Mutating a minibinder against a DUF5615 family PIN-like protein

The target is a DUF5615 family PIN-like protein from the Terrabacteria group.

Target sequence: MLRLLSDENFNGDIVRGLFLRQPDLDLVRVQDVGLRKVDDQAILDWAANNERILLTHDRATMPDFAYERLARGEQMAGLFVVNDRMPVRQVIDELLLLIDCSEQPEWKGVVLYLPL

Starting binder: MQIFRIIERAFEKLAEEVGDPAIEEELEYLRTAASGGGSPSREDMRRFLQRLKELRDEVLERKSQ

Folding the sequences together gives this model.
Amino acid sequence: MLRLLSDENFNGDIVRGLFLRQPDLDLVRVQDVGLRKVDDQAILDWAANNERILLTHDRATMPDFAYERLARGEQMAGLFVVNDRMPVRQVIDELLLLIDCSEQPEWKGVVLYLPL
Amino acid sequence: MQIFRIIERAFEKLAEEVGDPAIEEELEYLRTAASGGGSPSREDMRRFLQRLKELRDEVLERKSQ
């Protein structure tokens, strides 16, 4: 089971669909943990400190911040960059594959793009 | 190699759950594609993922009866 964090702009239909398929999913939202309107670096820092893989649609800047973090030798539990034009069903299917068939430590320091 | 290993584990789980010889053949083909010590091509990875999605959908459909 993966421990996930979704950023503020992550598609809520994906999150709802994941919980419908897996009610015991360990996912929290940035807005639910008091991180509304914080910058991307603060979100990445919080995710690392709480050992959560970050889900984002931001392919423009979030990966750069993640790579900068890794270049400084800082921890990262993982970053999943989900293309915002993917059909919601496909995103849910691919995320459930990762949740079911991978382990949390495998994603340390990894930036992964979806679609797979 | 990380995504390839995830795909392989998913095929292994399906083969155990379903027991279908066709899934066993797909798993063997996938392992052969990796056997030169190199990574499968990006095209091969995409084909394996597509086939895996089809199989997982079939299993999910069966469970929803």

Every structure and binding outcome here is a computed prediction, with nothing measured.

1. The first template, meaning the best design so far, is the starting binder. Its mutations are isoleucine 6 to alanine and arginine 56 to leucine. Ile6, in helix 1, packs against target Leu97, Cys101, Ser102 and Trp107, while Arg56, in helix 3, lies against target Leu97 and salt-bridges to Asp100. The mutant looks like a far worse binder in the prediction. It has no reliable pose, plausibly because alanine is too small to fill Ile6's place, though either mutation could contribute.

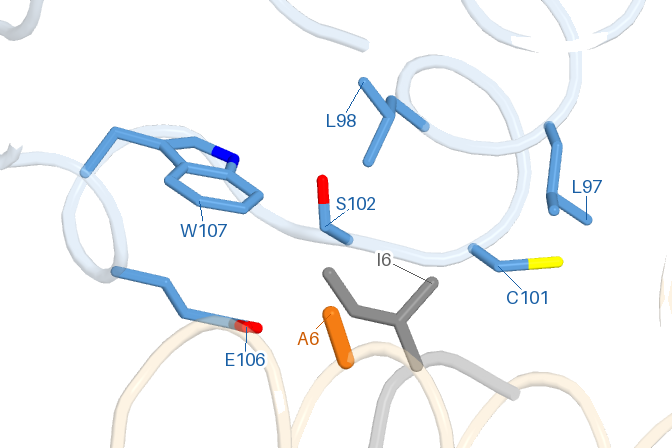
Isoleucine 6 to alanine near target Leu97, Cys101 and Trp107, with the old side chain gray, the new one orange and target residues blue. Dashes in these pictures mark polar contacts in a single prediction; the text follows the consensus of the predictions, so the two can differ.

2. This mutant changes lysine 53 to phenylalanine and arginine 56 to alanine. Lys53 packs and pairs with target Glu94, and Arg56 contacts target Leu97 and Asp100. I'd call the pair a predicted winner, and it becomes the template. Phe53 spreads over target Asp93, Glu94 and Leu97, while Ala56 makes no lasting contact. Binder Arg42 gains a hydrogen bond to the backbone of target Pro115, and binder Asp57 no longer crowds the similarly charged target Asp93. Together these gains apparently outweigh the lost salt bridges.

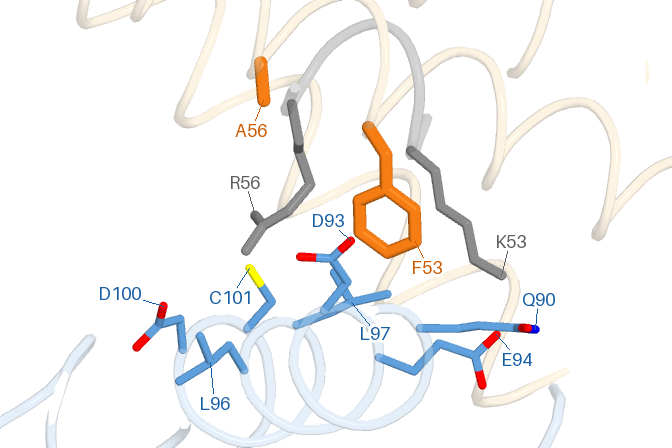
Lysine 53 to phenylalanine and arginine 56 to alanine, with target Asp93, Glu94, Leu97 and Asp100.

3. Next come isoleucine 6 to valine and lysine 13 to alanine, both in helix 1. Ile6 now touches target Leu97, Leu98, Cys101, Ser102 and Trp107, and Lys13 hydrogen-bonds to the backbone of target Asp100. Against the template, the mutations are predicted to leave a poorer binder. Valine, one carbon shorter, keeps only Leu97 and Cys101, and Ala13 cannot make the hydrogen bond. Either loss could matter.

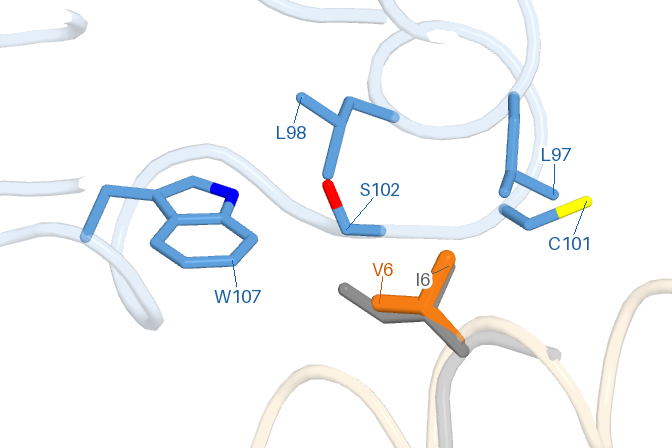
Isoleucine 6 to valine, with target Leu97, Leu98, Cys101, Ser102 and Trp107.

4. Here glutamine 2 to leucine accompanies isoleucine 6 to valine. Gln2 hydrogen-bonds to the backbone of target Glu106 and rests on Trp107, which Ile6 also touches. In the model, the combination seems not to matter for binding, so the template stays. Val6 again reaches only target Leu97 and Cys101, but Leu2 packs against target Glu106 and Trp107, and binder Ile3 joins it on Trp107. That extra nonpolar contact may compensate for the shorter valine.

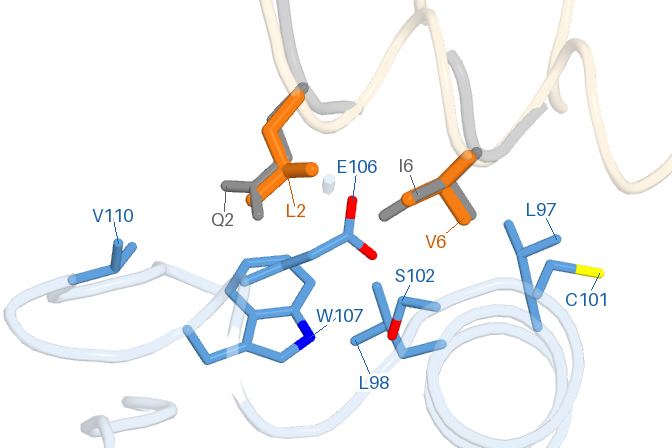
Isoleucine 6 to valine and glutamine 2 to leucine, with target Leu97, Cys101, Glu106 and Trp107.

5. The mutations are arginine 9 to glutamate and leucine 49 to isoleucine. Arg9, in helix 1, packs against target Cys101, hydrogen-bonds to its backbone and salt-bridges to Glu106. Leu49, in helix 3, sits on target Leu116. This variant looks like a worse binder as modelled. Ile49 keeps its contact, whereas Glu9 retains only the packing on Cys101. I suspect the charge reversal, even though binder Arg5 takes over the pairing with Glu106.

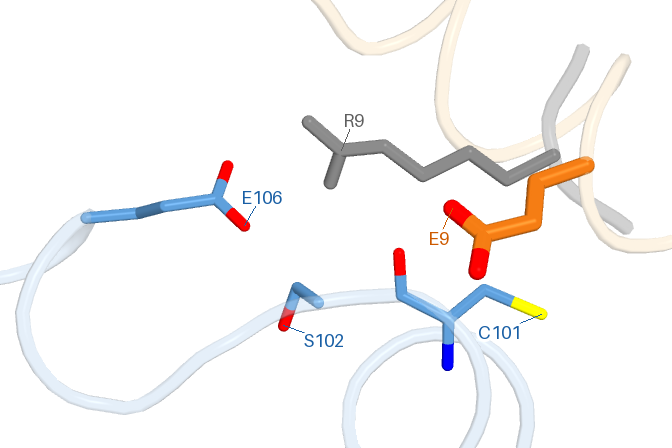
Arginine 9 to glutamate, with target Cys101, Ser102 and Glu106.

6. This one takes alanine 10 to phenylalanine and arginine 46 to isoleucine. Ala10, in helix 1, just grazes target Leu97 and Cys101, and Arg46, in helix 3, brushes target Leu116. I'd call it a heavy loser for predicted binding. Phe10 packs against both neighbors and Ile46 loses touch with the target. Meanwhile, binder Phe53 leaves target Leu97 and binder Arg42 loses its hydrogen bond. The ring may be wedging the partners apart.

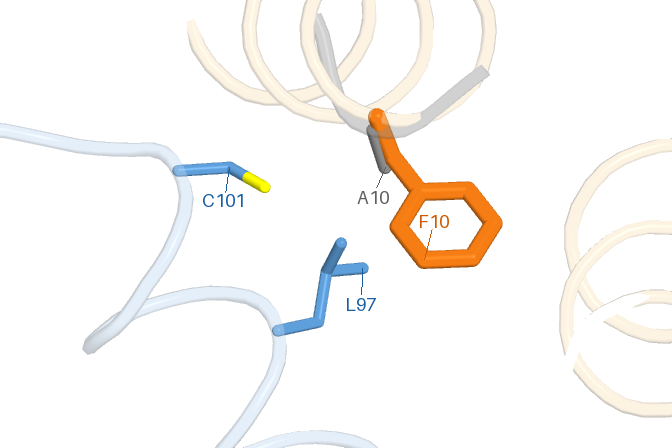
Alanine 10 to phenylalanine, with target Leu97 and Cys101.

7. Now arginine 9 to tyrosine joins alanine 10 to serine. Arg9 holds target Cys101 and Glu106, and Ala10 lightly touches target Leu97 and Cys101. The mutations are predicted to leave a much poorer binder than the template. No dependable pose emerges. Tyrosine cannot supply the salt bridge, and serine would put a hydroxyl beside nonpolar surface, so both are suspects.

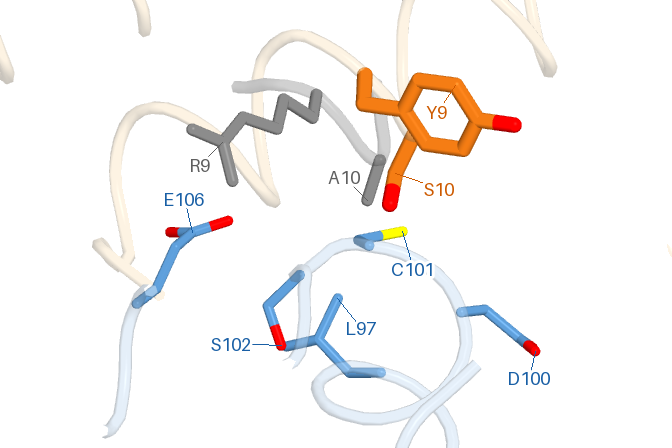
Arginine 9 to tyrosine and alanine 10 to serine, laid onto the template's pose near target Leu97, Cys101 and Glu106.

8. In helix 3, the mutations are leucine 52 to alanine and phenylalanine 53 to glutamine. Leu52 skims target Leu97, while Phe53 covers target Asp93, Glu94 and Leu97. Computationally, this seems to hurt binding badly. Ala52 makes no stable contact and Gln53 keeps only Asp93. Binder Asp57 crowds that aspartate again, and binder Arg42 loses its hydrogen bond. Uncovering the hydrophobic Leu97 is a likely cost.

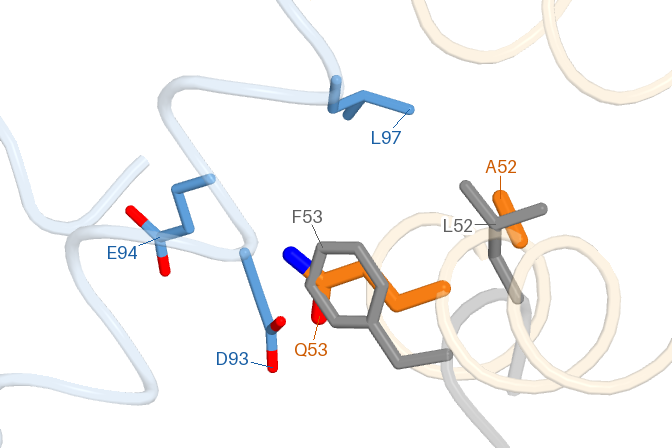
Phenylalanine 53 to glutamine and leucine 52 to alanine, with target Asp93, Glu94 and Leu97.

9. Also in helix 3, this mutant changes methionine 45 to glutamine and serine 64 to alanine. Neither original residue consistently touches the target. In the prediction it looks like a better binder, and both mutations enter the template. Gln45 brushes target Leu116 and Ala64 stays off the interface, so the contacts do not really explain the gain.

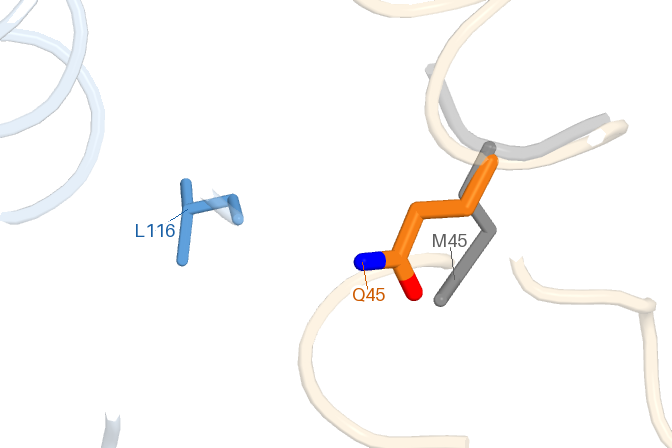
Methionine 45 to glutamine, with target Leu116.

10. The next pair is glutamine 2 to tyrosine and arginine 9 to tyrosine. Gln2 contacts target Trp107 and the Glu106 backbone, while Arg9 engages target Cys101 and the Glu106 side chain. I'd call this a big loser for computed binding. The model cannot place it with confidence. Replacing both polar partners of Glu106 with bulky rings may be the trouble.

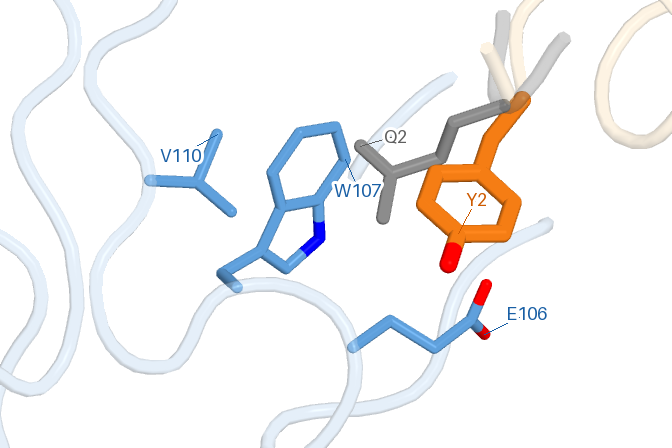
Glutamine 2 to tyrosine, laid onto the template's pose near target Glu106, Trp107 and Val110.

11. Here we have glutamine 2 to methionine and alanine 10 to aspartate. Gln2 sits against target Glu106 and Trp107, and Ala10 grazes target Leu97 and Cys101. Relative to the template, the predicted result is a far poorer binder. Its pose is uncertain. Since leucine was tolerated at position 2 in mutant 4, I lean toward blaming the aspartate, which would bring a charge against nonpolar surface.

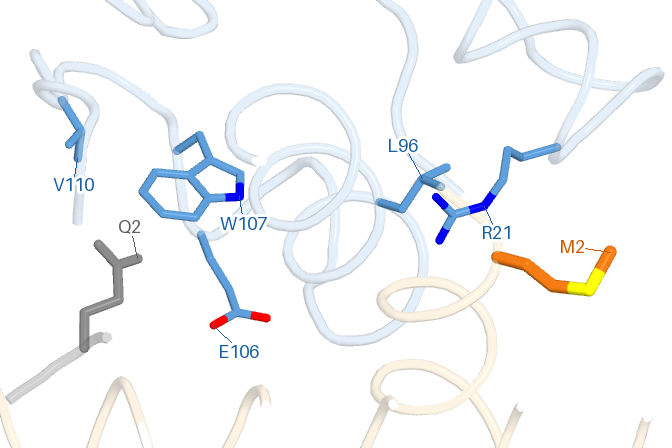
Glutamine 2 to methionine, laid onto the template's pose near target Glu106, Trp107 and Val110.

12. This mutant combines arginine 9 to glutamate with phenylalanine 53 to isoleucine. Arg9 contacts target Cys101 and Glu106, and Phe53 lies across target Asp93, Glu94 and Leu97. In the model, this seems to hurt binding severely. There is no trustworthy pose. Glu9 still allowed one in mutant 5, so losing the broad ring as well may weaken both contacting helices at once.

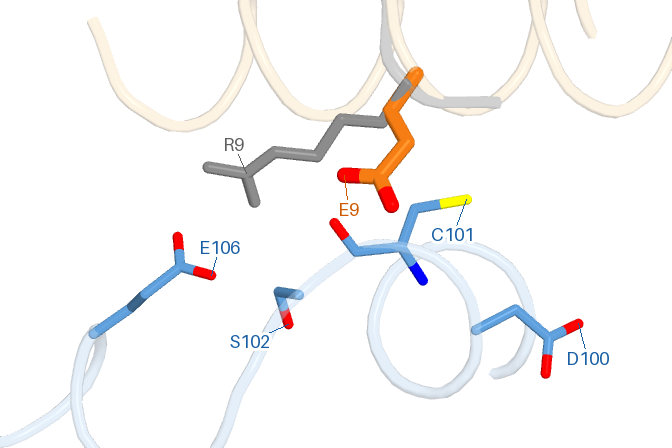
Arginine 9 to glutamate, with target Asp100, Cys101, Ser102 and Glu106.

13. The mutations are arginine 42 to lysine and phenylalanine 53 to alanine. Arg42, in helix 3, hydrogen-bonds to the backbone of target Pro115, and Phe53 covers target Asp93, Glu94 and Leu97. The variant looks like a worse binder by prediction. Lys42 only brushes target Leu116, and Ala53 scarcely reaches Asp93. The lost aromatic packing seems the larger change, though it is not isolated here.

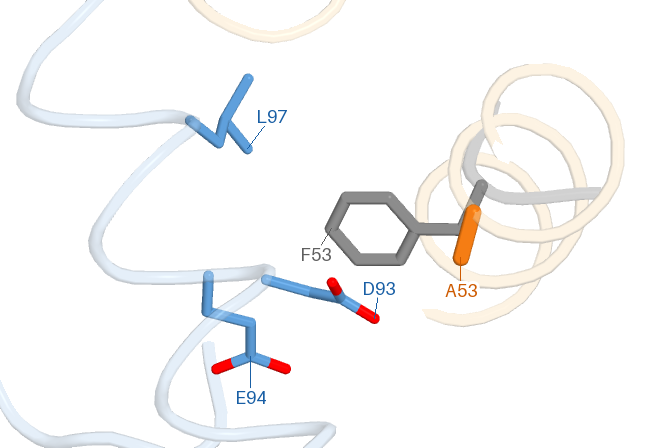
Phenylalanine 53 to alanine, with target Asp93, Glu94 and Leu97.

14. Next are isoleucine 6 to threonine and arginine 9 to leucine. Ile6 nestles among target Leu97, Cys101, Ser102 and Trp107, and Arg9 holds target Cys101 and Glu106. I'd call the pair a major loser for predicted binding. No convincing pose appears. The chemistry seems reversed, with a polar group at the largely hydrophobic spot and a hydrocarbon where the salt bridge was.

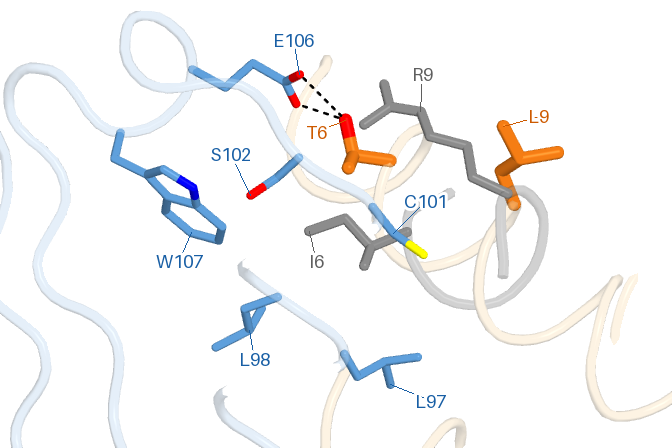
Isoleucine 6 to threonine and arginine 9 to leucine, with target Leu97, Cys101, Glu106 and Trp107.

15. This one changes arginine 42 to glutamine and leucine 49 to methionine. Arg42 bonds to the backbone of target Pro115, while Leu49 packs against target Glu94 and Leu116. Binding is predicted to be about unchanged, and the template stays. Gln42 trades the hydrogen bond for a glancing contact with Leu116. Met49 additionally reaches target Leu97, and binder Ala10 settles onto target Cys101. Either the hydrogen bond matters little or the added packing offsets it.

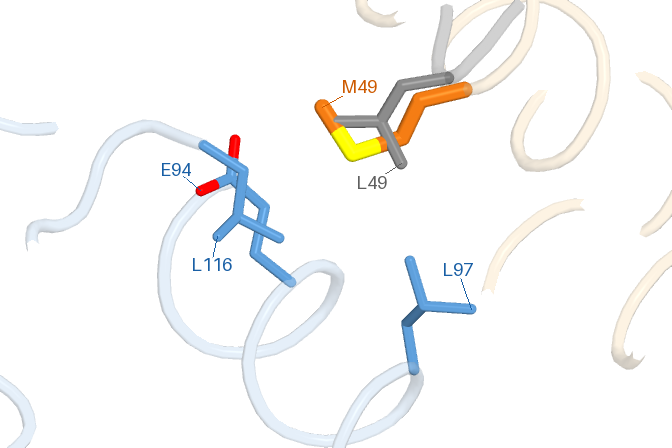
Leucine 49 to methionine, with target Glu94, Leu97 and Leu116.

16. Now come isoleucine 7 to leucine and glutamate 24 to arginine. Ile7, in helix 1, grazes target Leu97, and Glu24, in helix 2, has no persistent target contact. The pair seems to help modelled binding and is carried into the template. Leu7 still only grazes Leu97 and Arg24 stays clear. However, binder Leu52 now packs against Leu97, while binder Ile3 leaves target Leu112. A subtle repacking is possible, but the contacts do not settle the cause.

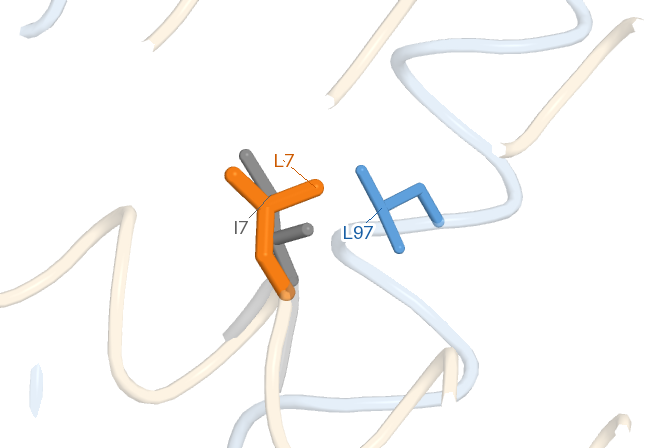
Isoleucine 7 to leucine, with target Leu97.

17. This mutant pairs isoleucine 6 to valine with arginine 62 to glutamate. Ile6 touches target Leu97, Cys101, Ser102 and Trp107, whereas Arg62, late in helix 3, makes no regular contact. It looks like a worse binder than the template in the prediction. Glu62 remains off the interface, and Val6 loses Ser102 and Trp107. That suggests valine is costly unless something compensates, as Leu2 may have in mutant 4.

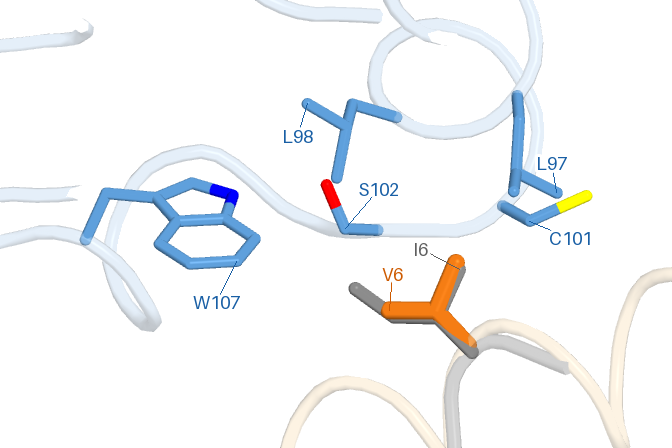
Isoleucine 6 to valine, with target Leu97, Cys101, Ser102 and Trp107.

18. The mutations are glutamine 45 to glutamate and leucine 52 to serine. Gln45 brushes target Leu116, and Leu52 packs against target Leu97. I'd call this a loser by a wide margin for computed binding. The pose becomes unreliable. Serine probably cannot cover Leu97, although the new negative charge near the target's C-terminus could also hurt.

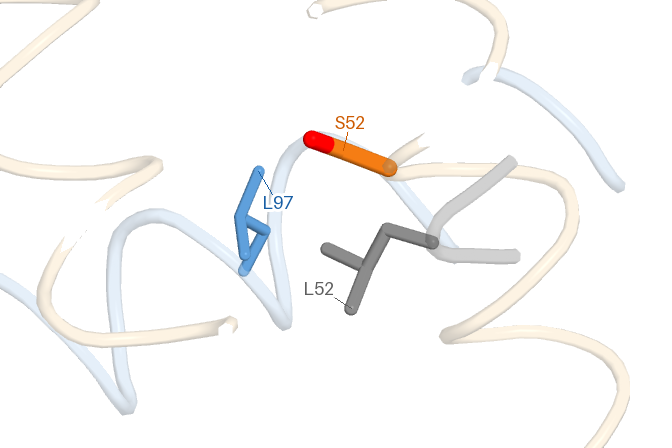
Leucine 52 to serine, with target Leu97.

19. Here isoleucine 6 to leucine accompanies alanine 10 to tyrosine. Ile6 contacts target Leu97, Cys101, Ser102 and Trp107, and Ala10 lightly meets target Leu97 and Cys101. Against the template, the pair is predicted to leave a far poorer binder. Leu6 keeps only Cys101 and Ser102. Tyr10 packs against Leu97 and Cys101, but binder Lys13 loses its hydrogen bond and binder Leu52 comes off Leu97. As in mutant 6, a ring here seems to displace other contacts.

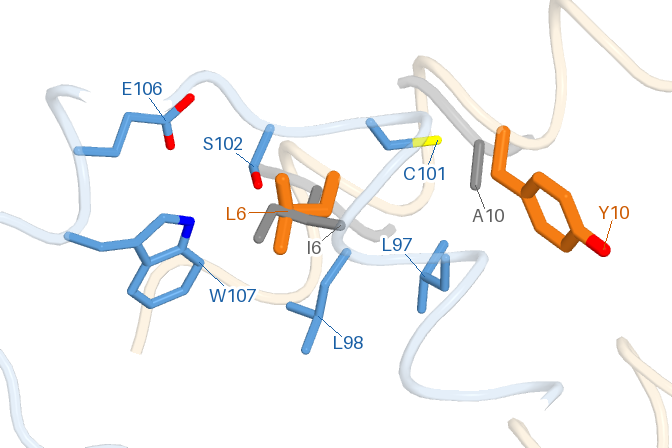
Isoleucine 6 to leucine and alanine 10 to tyrosine, with target Leu97, Cys101, Ser102 and Trp107.

The best design overall is mutant 16, which has a confident modelled interface and is predicted to bind far better than the start. It carries isoleucine 7 to leucine, glutamate 24 to arginine, methionine 45 to glutamine, lysine 53 to phenylalanine, arginine 56 to alanine and serine 64 to alanine.

Final binder: MQIFRILERAFEKLAEEVGDPAIREELEYLRTAASGGGSPSREDQRRFLQRLFELADEVLERKAQ

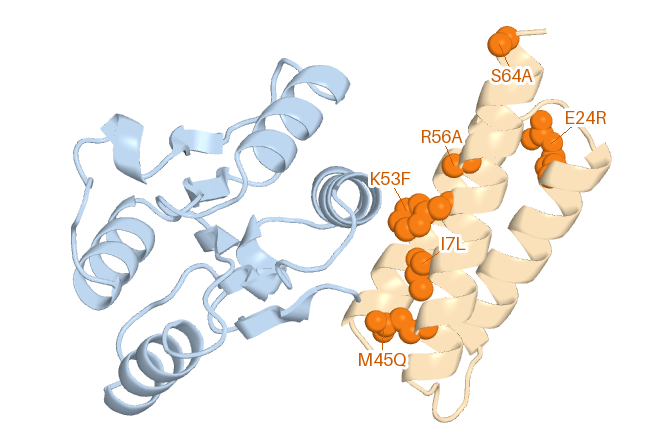
The whole final complex, with the target pale blue, the binder pale orange and side chains that differ from the start as orange spheres.

So what does this target want? Mutations always came in pairs, so individual preferences are inferences, but the predictions favor hydrophobic cover around target Leu97, Cys101 and Trp107, edged with polar contacts. On binder helix 1, that means isoleucine at 6, a small nonpolar residue at 10, arginine at 9 for target Glu106 and the Cys101 backbone, and lysine at 13 for the Asp100 backbone. Glutamine suits position 2, with leucine tolerated alongside Val6.

On binder helix 3, they favor phenylalanine at 53 across target Asp93, Glu94 and Leu97, leucine at 52 against Leu97, and leucine or perhaps methionine at 49 against Leu116. Binder Asp57 ends up salt-bridged to target Arg89, while the original salt bridges from positions 53 and 56 appear dispensable.

The predictions argue against shrinking position 6 without compensation, removing the positive charge at 9, putting rings or polar groups at 10, and placing small or polar side chains at 52 and 53.